Engineer: The target is a helix-turn-helix protein from Cohaesibacter.

Target sequence: MCDSGHPLQVFMDLKKWKQIEAADALGCAASTISRILKDDRWPPAEMINAVEHLSCGAITFQSFQAYFRNQEAGDAA

Starting minibinder: MVRELRRLARKYRERAPFSAKLLRRIARDLAAGAEKDPDDRENIRNMAENVRMEAEQKGLPELVRIAERVLRYV

Predicted complex (target, then binder):
Amino acid sequence: MCDSGHPLQVFMDLKKWKQIEAADALGCAASTISRILKDDRWPPAEMINAVEHLSCGAITFQSFQAYFRNQEAGDAA
Amino acid sequence: MVRELRRLARKYRERAPFSAKLLRRIARDLAAGAEKDPDDRENIRNMAENVRMEAEQKGLPELVRIAERVLRYV
Repeated sequence: MCDSGHPLQVFMDLKKWKQIEAADALGCAASTISRILKDDRWPPAEMINAVEHLSCGAITFQSFQAYFRNQEAGDAA
Repeated sequence: MVRELRRLARKYRERAPFSAKLLRRIARDLAAGAEKDPDDRENIRNMAENVRMEAEQKGLPELVRIAERVLRYV
């Protein structure tokens, strides 16, 4: 079980950014970052692209796909 | 629209599991009338864009079309 695998959190840990700093870099409100981390909001495509560029490919759209897929597999349909 | 979203979620469950989950969430939200709230409407748009991204990545035109329909609807 991988509890600390949210791609946006991994990205922030890599950059050593607080939510405010990530929000500024990604062009959104800090509350948007918080909501995405709580699985309450879905990140816009532009945010995912920015994360990929700013992380030099360490965090990608595939990272988000894999994270969400793993949650689906853990729940019996 | 809700019915079609759920049908495609089932059809593409194995080929596009990420999109399938998002389509189910969109369907649930639209069935509840969530698009009346601007914040929820924006989230539905974001989910549809993510479905479109995966559909283009994997060459699944049916999913591209349904994502675009959602974006036009909300």

Analyst: All structures and outcomes here are computed rather than measured, with each predicted complex judged at its binding interface.

Engineer: What does F18L do in the binder's second helix?

Analyst: It is predicted to improve binding and becomes the current lead. Phenylalanine rests against target W42, F61, Q65 and F68, while leucine keeps only F61 and F68. Binder K21 gains a salt bridge to target D39, and binder N50 loses contact with target W42. The smaller side chain may fit more comfortably among these aromatic rings.

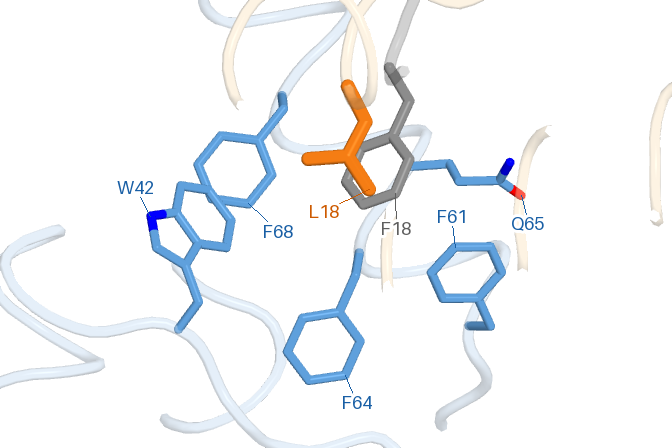
F18L beside target W42, F61, F64, Q65 and F68, with the old side chain gray, the new one orange and target residues blue. Each close-up shows one of several predicted models, with close polar atoms joined by dashes; some don't hold up in repeat predictions, and the text doesn't count them.

Engineer: And E49D with E54D, in the third helix?

Analyst: Predicted affinity is far lower, with no reliable placement of the binder. In the current lead, E49 only grazes target P44 and A45, whereas E54 lies against target F61 and hydrogen-bonds to Q65. A shorter aspartate might not reach Q65, but this variant cannot separate the changes.

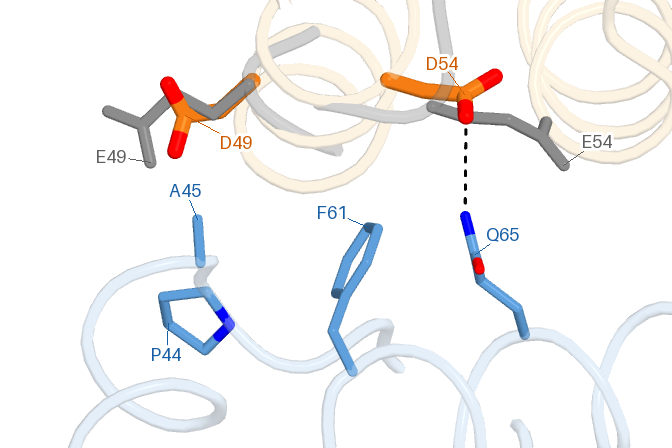
E49D and E54D with target P44, A45, F61 and Q65.

Engineer: What about L22I, in the second helix?

Analyst: This variant is much less likely to bind, by the model. Leucine touches target W42, but with isoleucine no dependable complex emerges. Branching nearer the backbone may fit poorly among these particular neighbours.

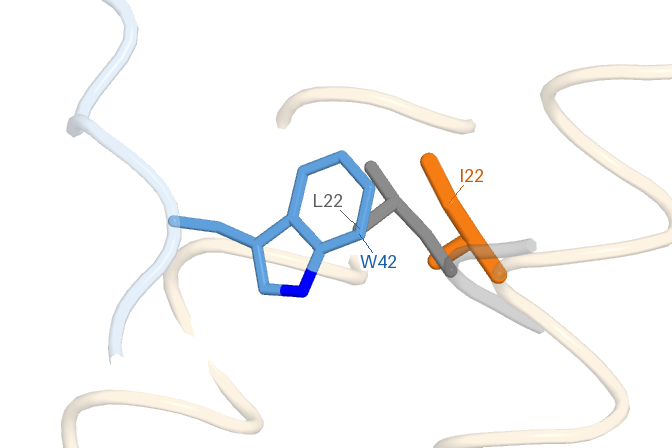
L22I beside target W42.

Engineer: How do L22A and Q57F fare together?

Analyst: They are predicted to impair binding. Alanine still touches target W42, but phenylalanine loses glutamine's hydrogen bond to target Q65 and finds no lasting partner. Binder K21 and R25 lose their salt bridges to target D39, although binder N50 regains target W42. Neither change can be blamed alone.

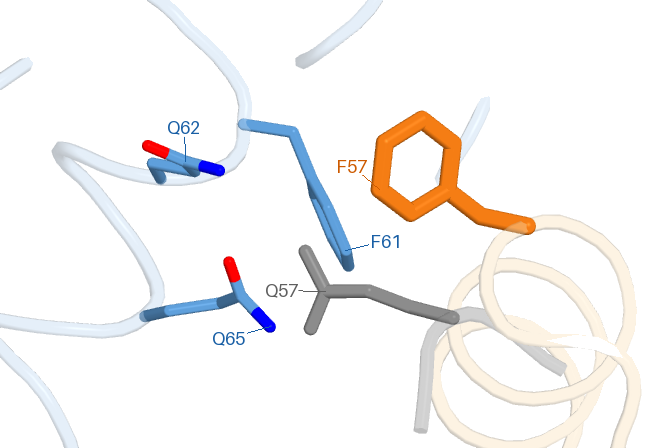
Q57F with target F61, Q62 and Q65.

Engineer: What happens with R24F and N50F?

Analyst: Predicted affinity is higher, and both join F18L in the current lead. Binder N50 hydrogen-bonds to the backbone of target P43, whereas F50 nestles among target W42, I48, F61, F64, Q65 and F68. R24F gives up a salt bridge to target E72 and makes no stable contact. Filling that largely aromatic pocket probably explains the gain, though neither change is tested alone.

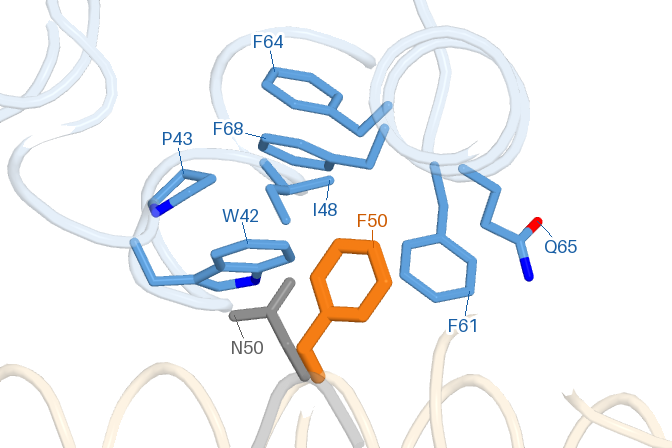
N50F among target W42, P43, I48, F61, F64, Q65 and F68.

Engineer: And K36D, in a binder loop?

Analyst: Predicted affinity is about the same, so the current lead stays. Neither side chain holds a contact with the target, which may be why reversing the charge matters little.

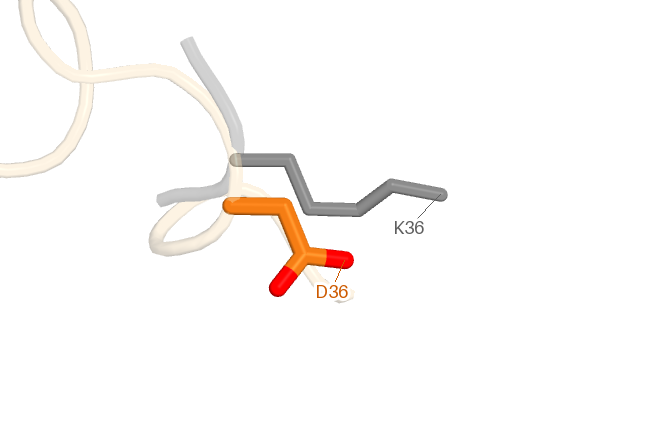
K36D, with no target residue near enough to draw.

Engineer: What does Q57H do in the third helix?

Analyst: It makes the design less likely to bind, by the model. Histidine still leans on target F61 but loses the hydrogen bond to Q65. That loss seems to outweigh a new salt bridge from binder D40 to target R41.

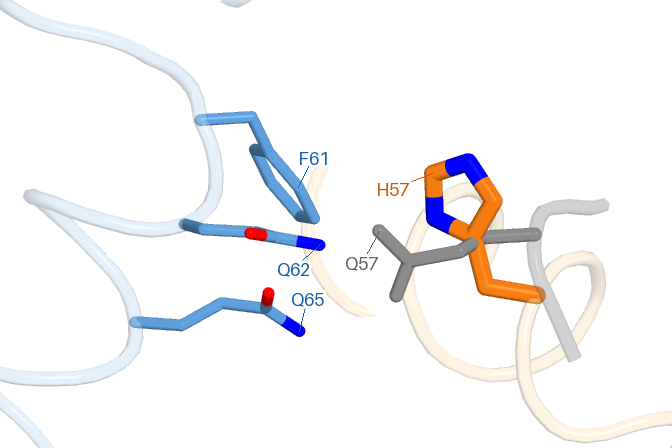
Q57H beside target F61, Q62 and Q65.

Engineer: How about N43Q, earlier in that helix?

Analyst: It is predicted to impair binding severely. Asparagine hydrogen-bonds to the backbone of target W42, and with glutamine the binder's position becomes uncertain. A backbone partner has little freedom to move, so one extra methylene may spoil the geometry.

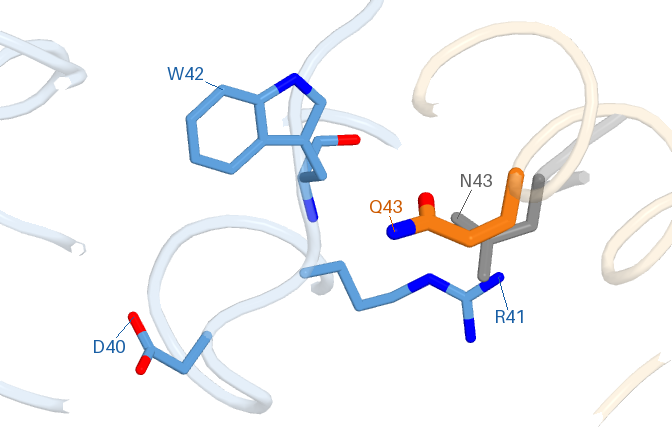
N43Q with target D40, R41 and W42.

Engineer: What comes of E54I?

Analyst: Predicted affinity is lower. Isoleucine touches target F61 and Q65 but cannot make glutamate's hydrogen bond to Q65. Nonpolar contact appears an inadequate substitute, even with binder D40 pairing with target R41.

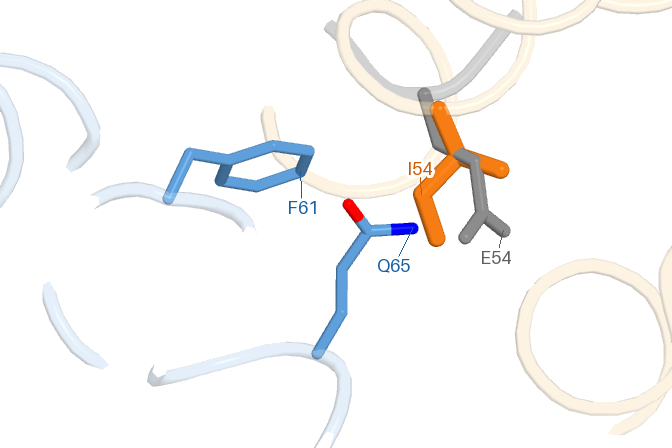
E54I beside target F61 and Q65.

Engineer: And N46E, also in the third helix?

Analyst: By the model, this variant is far less likely to bind, and it has no trustworthy bound arrangement. Asparagine hydrogen-bonds to target W42's backbone and fits against W42, P43 and P44. Glutamate is longer, charged and unable to donate a hydrogen bond, any of which could disrupt that fit.

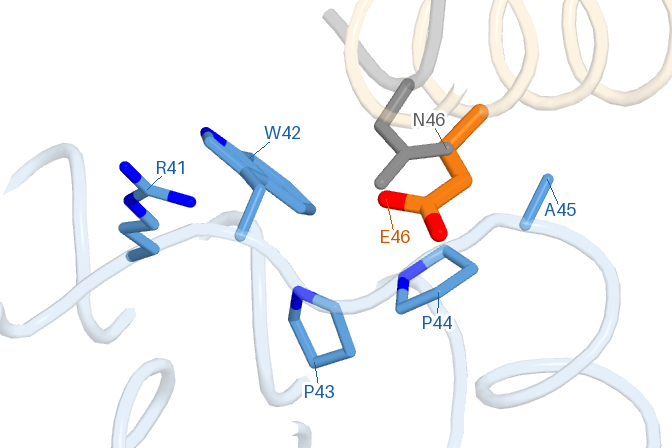
N46E with target R41, W42, P43, P44 and A45.

Engineer: What does L22F do?

Analyst: Predicted affinity is much lower. The ring reaches target F68 as well as W42, but the binder shifts, and its N43 and N46 both lose their hydrogen bonds to target W42's backbone. New contacts, including binder R25 with target Q71, do not compensate. The added bulk probably pushes the binder out of register.

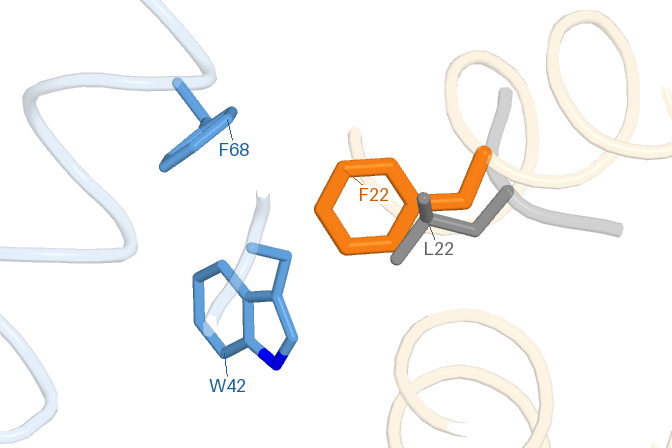
L22F beside target W42 and F68.

Engineer: What about D39E with E42Q, early in the binder's third helix?

Analyst: Predicted binding is essentially unchanged, and neither is kept. Binder E39 preserves aspartate's salt bridges to target R35 and R41, suggesting that charge matters more than length here. E42Q loses contact with target R41, while binder D40 gains a salt bridge to it.

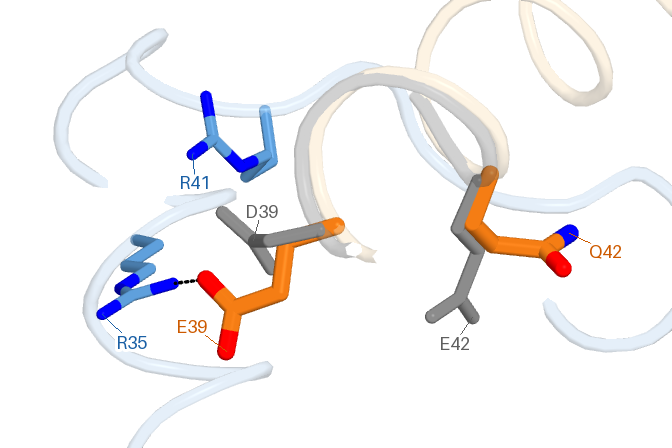
D39E and E42Q with target R35 and R41.

Engineer: How does E54R fare?

Analyst: It is predicted to impair binding greatly, leaving no credible docked structure. Glutamate sits against target F61 and hydrogen-bonds to Q65. Arginine, longer and positively charged, probably cannot take its place as a hydrogen-bond acceptor.

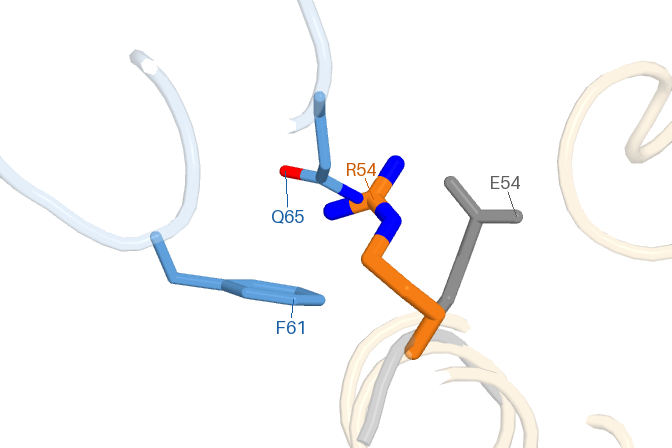
E54R laid onto the earlier design's pose, beside target F61 and Q65.

Engineer: What does L22I do on the current lead, which now has F24 and F50?

Analyst: Here it is predicted to improve binding, and it is carried forward. Both leucine and isoleucine touch target W42, so the contacts do not explain the gain. Binder F50 also meets that tryptophan and may alter the space around it, which could be why the same change has opposite effects in the two backgrounds.

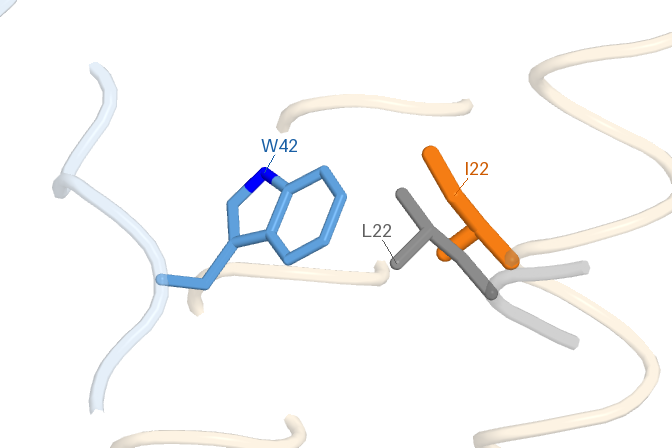
L22I next to target W42.

Engineer: And N46L?

Analyst: Predicted affinity is far lower, and the binder cannot be placed with confidence. Leucine is close to asparagine in size but cannot hydrogen-bond to target W42's backbone. Together with N46E, this suggests a need for a small, neutral, polar side chain.

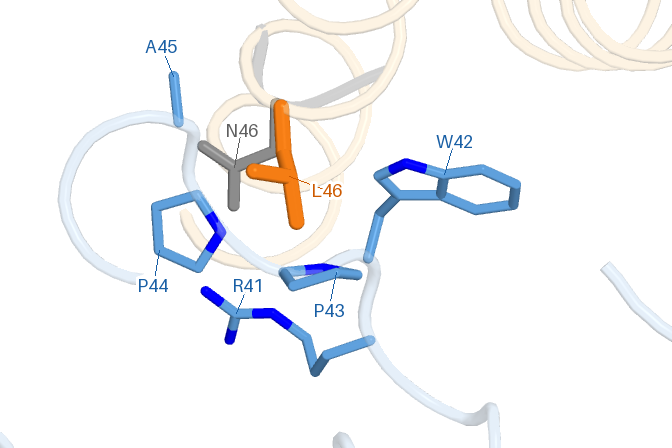
N46L laid onto the earlier design's pose, with target R41, W42, P43, P44 and A45.

Engineer: What happens with L18M?

Analyst: The design becomes much less likely to bind, by the model. Methionine touches target Q65 and F68 just as leucine does, so the contacts leave this large drop unexplained.

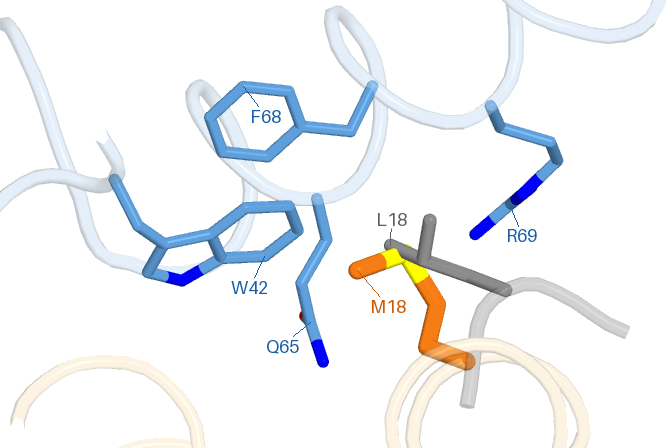
L18M among target W42, Q65, F68 and R69.

Engineer: And E49D alone?

Analyst: Predicted affinity is about level, so the current lead stands. Either side chain touches target A45. This points to E54D as the likelier cause of the earlier pair's drop, although the background has since changed.

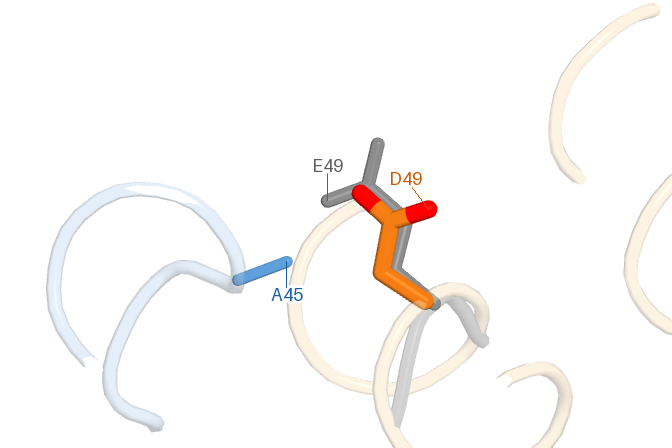
E49D beside target A45.

Engineer: Which design is best overall?

Analyst: The one carrying F18L, L22I, R24F and N50F. Its predicted affinity is far higher than the starting design's, and its interface is modelled with confidence.

Final sequence: MVRELRRLARKYRERAPLSAKILFRIARDLAAGAEKDPDDRENIRNMAEFVRMEAEQKGLPELVRIAERVLRYV

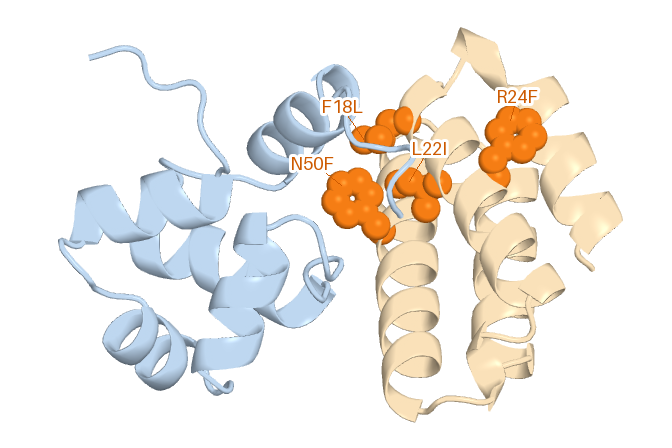
The final complex, with the target pale blue, the binder pale orange and side chains that differ from the start as orange spheres.

Engineer: What does this target want from a binder?

Analyst: The predictions favor nonpolar packing on its aromatic patch, bordered by precise hydrogen bonds. Binder F50 fills the pocket around target W42, F61, F64 and F68, supported by binder L18, I22, M47 and M53. Shape matters: leucine is preferred at binder position 18, and isoleucine at 22 only in the background with F24 and F50.

For polar contacts, they favor binder N43 and N46 against target W42's backbone, and binder E54 and Q57 bonding to target Q65. Either acidic residue at binder position 39 can pair with target R35 and R41, while binder positions 36 and 49 tolerate aspartate.

They argue against methionine at binder position 18, phenylalanine at 22, a longer amide at 43, glutamate or leucine at 46, and replacements at 54 or 57 that give up the hydrogen bonds to target Q65.